Scientist: What surface does this binder cover?

Colleague: A mostly helical face of a bacterial DinB-like domain-containing protein, with neighbouring loops. The structures and binding changes here are computational predictions, not measurements.

Scientist: The target sequence is: MNTTTLNALSAFPAQLEAHYAAIPAEFKHWAPPSWDGVPSEPFTAIEQVCHVRDIEIDGYHVRLHRTLNEINPTLASIDSEALAKARSYATANAGEAFSAFREARAKTISVITGLSAEQLNRTAEFEGYGPLSLRSLVHYLCSHDQQHLAGLQWLLGKIEASRVQVRS

The starting 85-residue minibinder is: MSRRLRRRRKEIFRFKYAPQNAFLLNYIDAMLTIYFGKPVSREFIDAFLSFLLEEAEKAGIEDFSKLTFKQIHQVIEKFVAEVEK

This is the structural model for those sequences.
Amino acid sequence: MNTTTLNALSAFPAQLEAHYAAIPAEFKHWAPPSWDGVPSEPFTAIEQVCHVRDIEIDGYHVRLHRTLNEINPTLASIDSEALAKARSYATANAGEAFSAFREARAKTISVITGLSAEQLNRTAEFEGYGPLSLRSLVHYLCSHDQQHLAGLQWLLGKIEASRVQVRS
Amino acid sequence: MSRRLRRRRKEIFRFKYAPQNAFLLNYIDAMLTIYFGKPVSREFIDAFLSFLLEEAEKAGIEDFSKLTFKQIHQVIEKFVAEVEK
Repeated sequence: MNTTTLNALSAFPAQLEAHYAAIPAEFKHWAPPSWDGVPSEPFTAIEQVCHVRDIEIDGYHVRLHRTLNEINPTLASIDSEALAKARSYATANAGEAFSAFREARAKTISVITGLSAEQLNRTAEFEGYGPLSLRSLVHYLCSHDQQHLAGLQWLLGKIEASRVQVRS
Repeated sequence: MSRRLRRRRKEIFRFKYAPQNAFLLNYIDAMLTIYFGKPVSREFIDAFLSFLLEEAEKAGIEDFSKLTFKQIHQVIEKFVAEVEK
């Protein structure tokens, strides 16, 4: 796995925190009047953070472990909106969510750093995506990271538009 | 050919400067950097955008703001495969 991929995974927790911090305090739980155009699940700023935490722990930790230890396993997708409701993301503590995510990402990086080329070529069937290698799973994790940064950027844009509409 | 190139340049410009696409550009930059193992130039991003718009046309997608991150990721995979030939 190239060093740019490992560096991106390592840098992401701070990027997530910075994007979250850019959301004004009174808007951490704010939902726009419409989710049209959102580049992610229709999640508020706090829900984005909790989702990223839980997809790491319940998603990618499981997906990587099974792909390393089973022959071509079938990997389930997660019903993210059902999980958000079940775990009360809307009222979560952001500091606790970030702490849990940093710990989870450190574990992910530790697993990925030690992999051989043969291990990276192991395969799985990922629900909604089809057959893929463990290397591709890592790239999909990177894509997931960037998707949720975009979700926060989109929310910030909506907040700014809602504040300026009276002046236009 | 010249007409086609001018049209494509205008489409890329509209894509890059539409406010709703800023998030897509950041995503594309990050993912290309990851796949190629180094920072990518603005010219390289423009080459990818030309490729992306062509793939979207083949798929019948007229409104590029409706491209999903899954669709863009799949096009990135194709682009990487083409460049690495």

If Y27D+F69L were made, would predicted binding suffer? Binder Y27 hydrogen-bonds to target S143 and rests against Q146; binder F69 touches target P39, Q147 and A150.

Colleague: Yes, severely, with no reliable pose. A short, charged aspartate probably cannot replace tyrosine's packing, though the edits aren't separated.

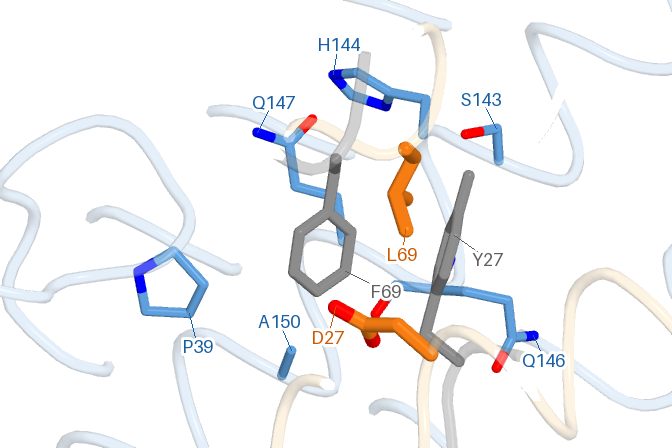
Y27D+F69L overlaid on the earlier pose near target P39, S143 and Q146, with old side chains gray, new ones orange and target residues blue. Here and below, any dashes link polar atoms that lie close in one sampled model; the description keeps to bonds found in a majority of the models.

Scientist: Before I order F23S+V75I, is it predicted to hurt? F23 touches target A150, Q153 and W154; V75 has no stable contact.

Colleague: No, it helps, and becomes the running best. S23 loses target W154 and I75 stays off the interface, so contacts don't explain the gain.

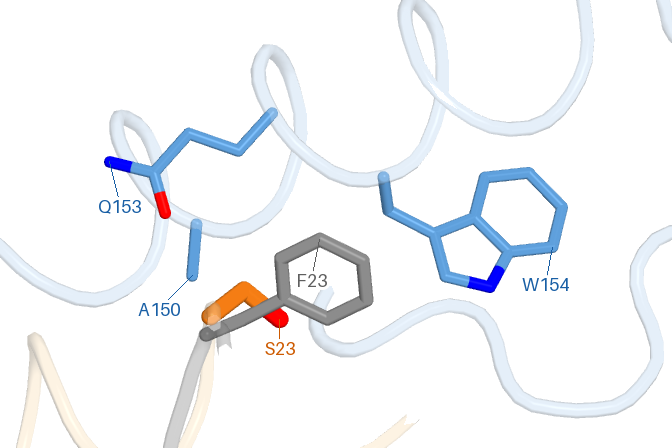
F23S beside target A150, Q153 and W154.

Scientist: Is N26S+A30N+Y35T expected to increase affinity? In helix 2, N26 hydrogen-bonds to target Q153, A30 touches Q146, and Y35 touches H139.

Colleague: No, a large decrease is expected. N30 gains a hydrogen bond to target Q146, but S26 and T35 only graze their partners, perhaps being too short. Binder E77 also loses target Y140.

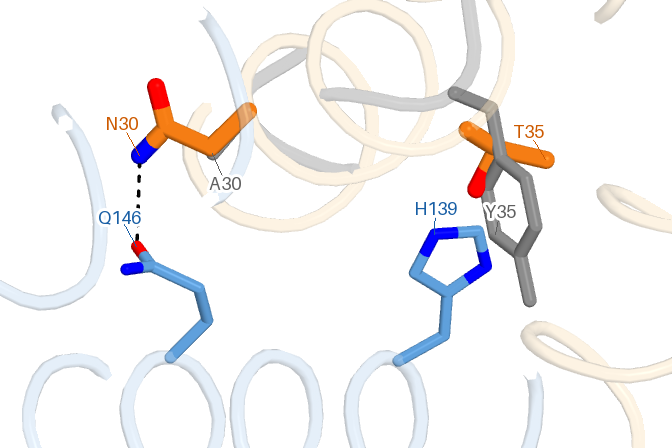
A30N and Y35T beside target H139 and Q146.

Scientist: Would S23R+N26Q+K70Q weaken predicted binding? S23 touches target A150 and Q153, N26 bonds to Q153, and K70 bonds to G128's backbone and lies against Y129.

Colleague: Yes, greatly. The binder shifts, and all three positions lose steady contact, as does its E77. Longer side chains at 23 and 26 may fit poorly together.

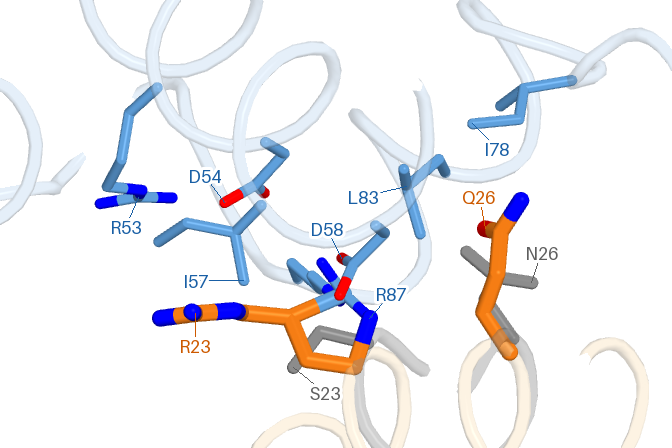
S23R and N26Q, with the old binder overlaid on the new pose, near target R53, D54 and I57.

Scientist: Before ordering N26H+E77Y, should I expect harm? N26 and E77 hydrogen-bond to target Q153 and Y140, respectively.

Colleague: Yes, predicted binding suffers badly. Both bonds vanish, although binder Y27 gains contact with target Q147. The rings probably cannot reproduce the original bonding geometry.

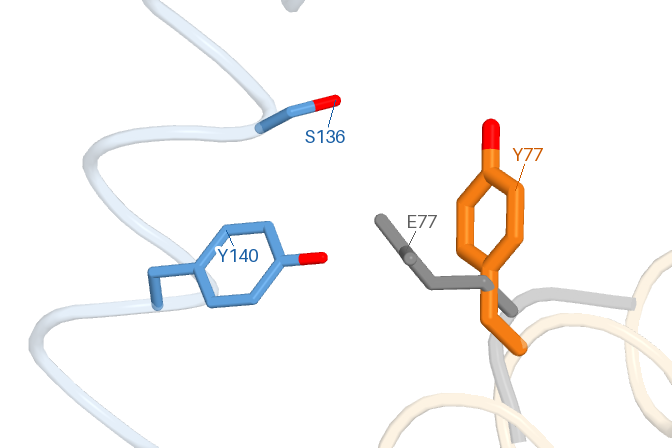
E77Y near target S136 and Y140.

Scientist: Is Y35N+F69Y+Q74S expected to raise affinity? Y35 touches target H139, F69 touches P39, Q147 and A150, and Q74 brushes Y129 and Y140.

Colleague: No, a steep drop is expected, without a dependable pose. Lost packing at 35 or an awkward hydroxyl at 69 could contribute.

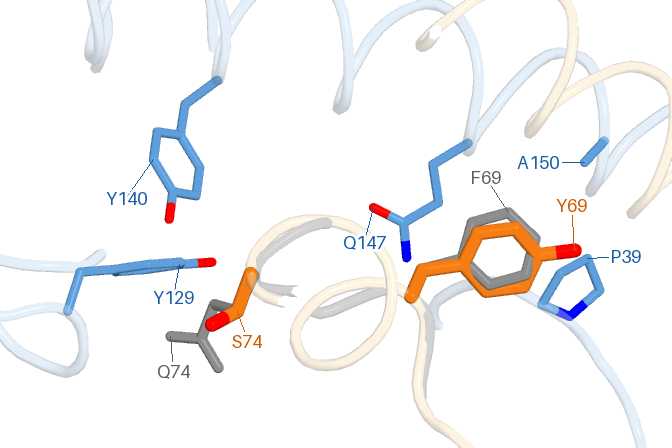
F69Y and Q74S overlaid on the earlier pose near target P39, Y129 and Y140.

Scientist: With K16F+S23F+K38E, would predicted binding suffer? K16 has no stable contact, S23 touches target A150 and Q153, and K38 skims T4.

Colleague: No, it improves. This becomes the running best, retaining V75I. The restored F23 adds target P39 and W154, plausibly useful nonpolar packing. F16 stays off the interface and E38 still skims target T4, but either could share the credit.

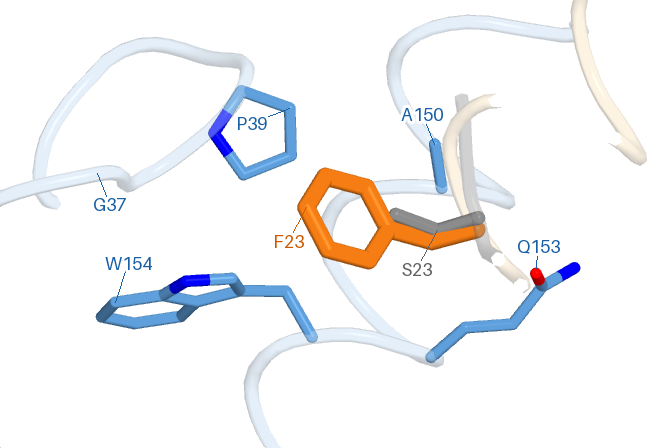
S23F near target P39, A150, Q153 and W154.

Scientist: Before F23I+E77P goes on order, is it predicted to hurt? F23 covers target P39, A150, Q153 and W154; E77 bonds to Y140.

Colleague: Yes, binding suffers. I23 loses target P39 and P77 loses Y140. Binder Q74 picks up a bond to Y140, but N26 and H73 lose theirs to target Q153 and S143. Proline may distort helix 4.

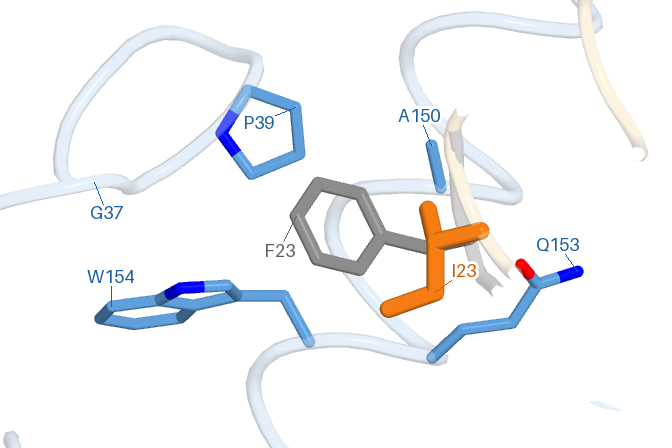
F23I near target P39, A150 and W154.

Scientist: Should F23S+Y35N+F69I increase predicted affinity? F23 and F69 share target P39 and A150, while Y35 leans on H139.

Colleague: No, it falls sharply, and no convincing pose emerges. Serine at 23 was tolerated earlier, so the other edits, or losing three rings together, seem likelier causes.

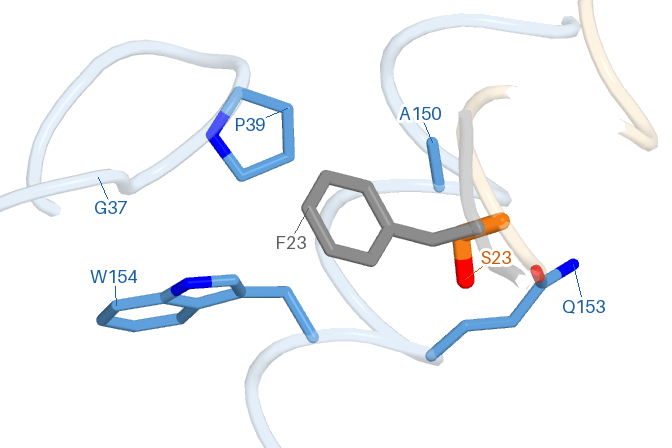
F23S overlaid on the earlier pose near target P39, A150 and W154.

Scientist: Would A22F+T33K+Y35Q impair predicted binding? A22 grazes target Q153, T33 grazes T4, and Y35 touches H139.

Colleague: No, it holds steady, and the running best stays. F22 packs against target Q153 and Q35 keeps H139, suggesting that a ring isn't essential at 35. The backbones of K33 and I34 replace binder G37 in bonding to target T4, and Q74 replaces E77 at target Y140.

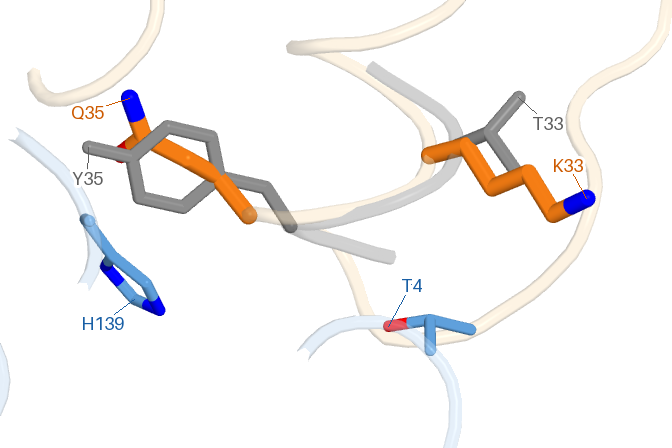
Y35Q and T33K beside target T4 and H139.

Scientist: Before ordering A30I+Y35R, should I expect weaker binding? A30 sits against target Q146, and Y35 against H139.

Colleague: Yes, far weaker in the prediction, with no trustworthy pose. Branched isoleucine may crowd alanine's space, or arginine may be a poor neighbour for histidine.

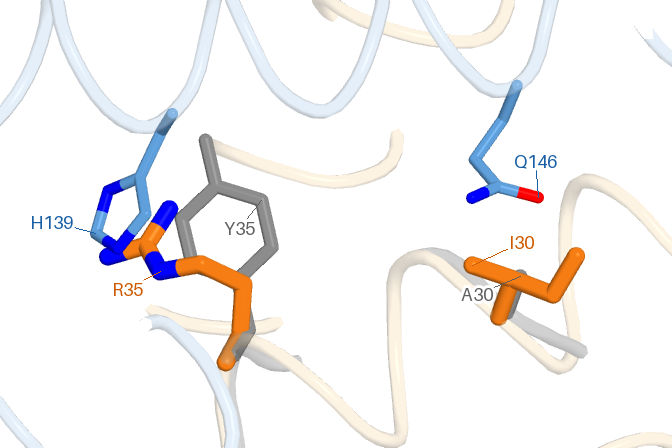
A30I+Y35R overlaid on the earlier pose near target H139 and Q146.

Scientist: Is A22E+Y35R+E77D expected to strengthen binding? A22 brushes target Q153, Y35 touches H139, and E77 bonds to Y140.

Colleague: No, a large loss is expected, and the pose is again uncertain. Y35R recurs, making it a suspect, though it never appears alone.

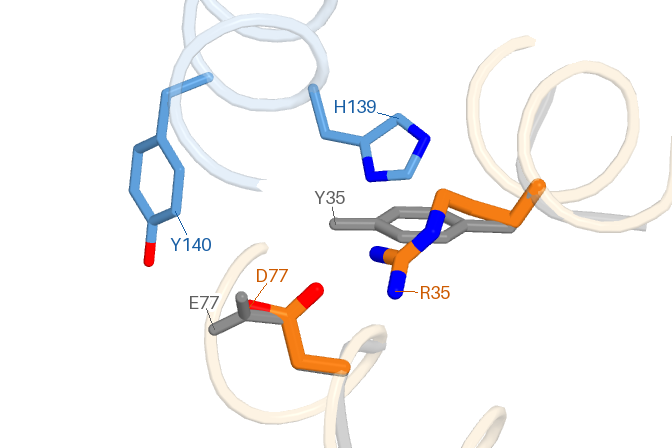
E77D and Y35R overlaid on the earlier pose near target H139 and Y140.

Scientist: Would predicted binding suffer from F23M+K70Q+E77T? F23 spans target P39 to W154, K70 engages G128 and Y129, and E77 bonds to Y140.

Colleague: No, it holds about level, so nothing is adopted. M23 keeps target A150, Q153 and W154, and Q70 preserves lysine's contacts, probably by also being a long hydrogen-bond donor. T77 loses target Y140 and binder H73 loses its bond to target S143, so both seem dispensable here.

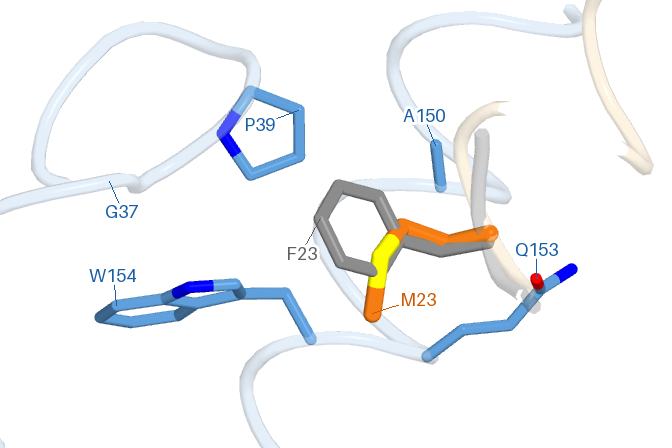
F23M near target P39, A150 and W154.

Scientist: Before I order E38A+F69Q, is harm predicted? E38 skims target T4; F69 touches P39, Q147 and A150.

Colleague: No, it's essentially neutral and isn't kept. A38 still skims target T4. Q69 keeps target Q147 and gains a hydrogen bond to S143, perhaps offsetting lost packing.

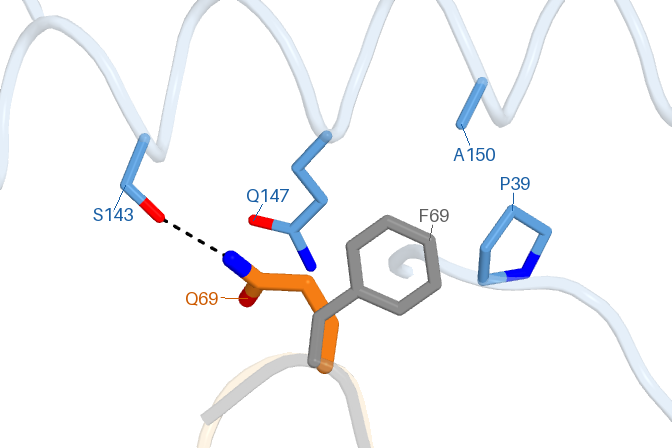
F69Q near target P39, S143, Q147 and A150.

Scientist: Is E38L+F69V+K70Y expected to increase affinity? E38 grazes target T4, F69 touches P39, Q147 and A150, and K70 engages G128 and Y129.

Colleague: No real change is expected, so the running best stands. V69 keeps target P39 and Q147, while Y70 keeps Y129 without the backbone bond. That remaining packing apparently suffices.

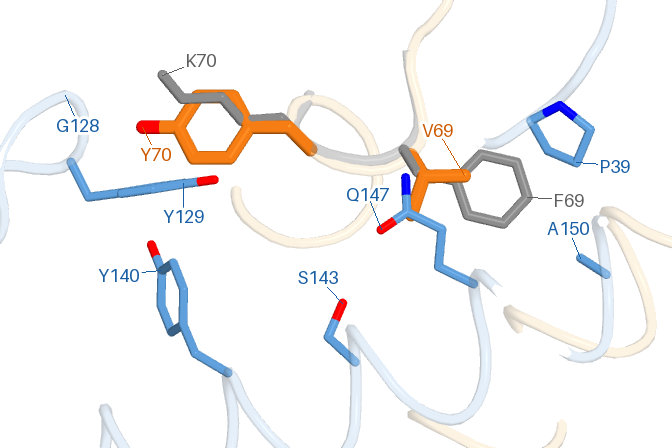
F69V and K70Y near target P39, Y129 and Q147.

Scientist: Would M31F+E77D weaken predicted binding? M31 nestles against target C142, S143 and Q146; E77 bonds to Y140.

Colleague: Yes, drastically, leaving no reliable pose. Since E77's bond could be lost before, I suspect a rigid ring fits poorly in flexible methionine's place, though E77D isn't cleared.

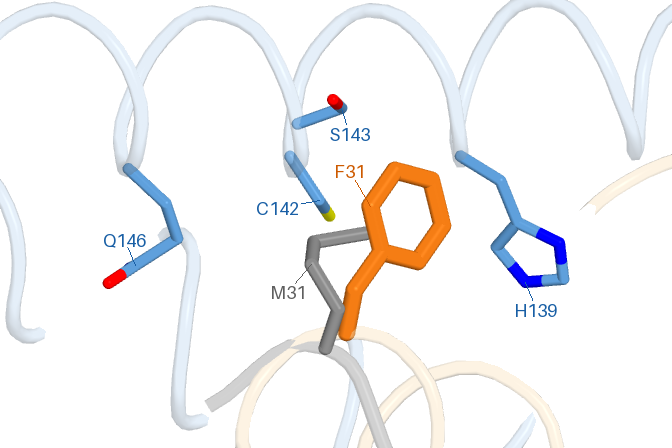
M31F overlaid on the earlier pose near target C142, S143 and Q146.

Scientist: Before ordering F23H+A56V+K58E, should I expect damage? F23 covers target P39, A150, Q153 and W154; A56 and K58 have no stable contacts.

Colleague: No, it's predicted to be neutral and isn't adopted. H23 keeps the same partners, probably as another flat ring, and the helix 3 edits stay off the interface.

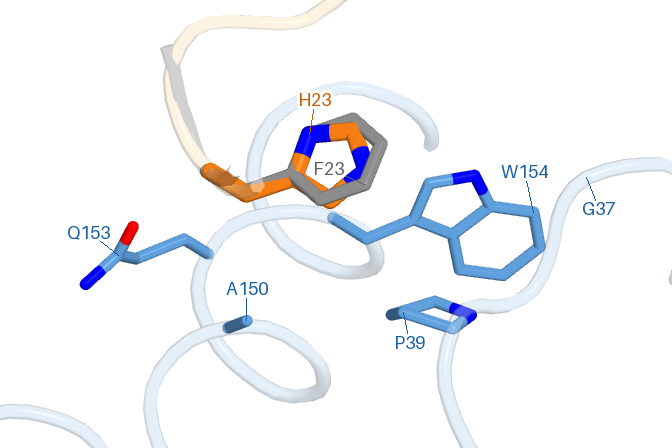
F23H near target P39, A150, Q153 and W154.

Scientist: Which design is best overall?

Colleague: The start with K16F+K38E+V75I, predicted to bind far better, with a confident interface. None of those side chains makes substantial target contact, so contacts leave the gain largely unexplained.

Its sequence is: MSRRLRRRRKEIFRFFYAPQNAFLLNYIDAMLTIYFGEPVSREFIDAFLSFLLEEAEKAGIEDFSKLTFKQIHQIIEKFVAEVEK

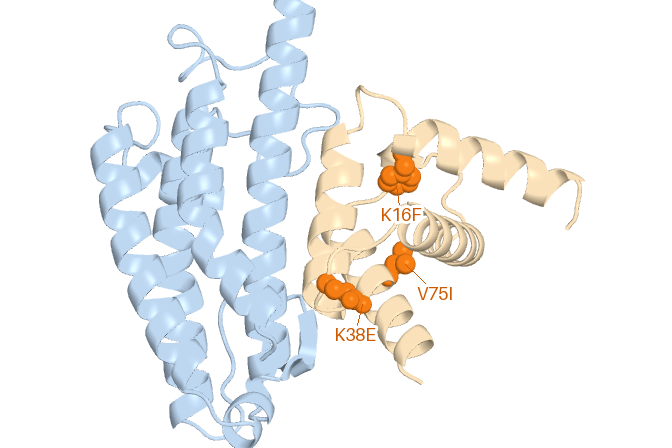
The final complex, target pale blue and binder pale orange, with side chains that differ from the start as orange spheres.

Scientist: So what does this target want?

Colleague: The predictions favor preserving binder helix 2: N26 bonding to target Q153, aromatic Y27 bonding to S143, small A30 against Q146, flexible M31 against C142, and nonpolar I34 against T5 and A8. Position 35 suits tyrosine or glutamine beside target H139, and 23 accepts phenylalanine, histidine or methionine against W154.

Helix 4 looks more forgiving. H73 sits against target Y140 and S143, while 69 tolerates glutamine or valine, 70 can take glutamine or tyrosine, and 77 threonine.

The predictions argue against replacing N26, aspartate at 27, bulk at 30, a ring at 31, short polar residues or arginine at 35, and proline or aspartate at 77. These edits all came in combinations, so individual blame remains an inference.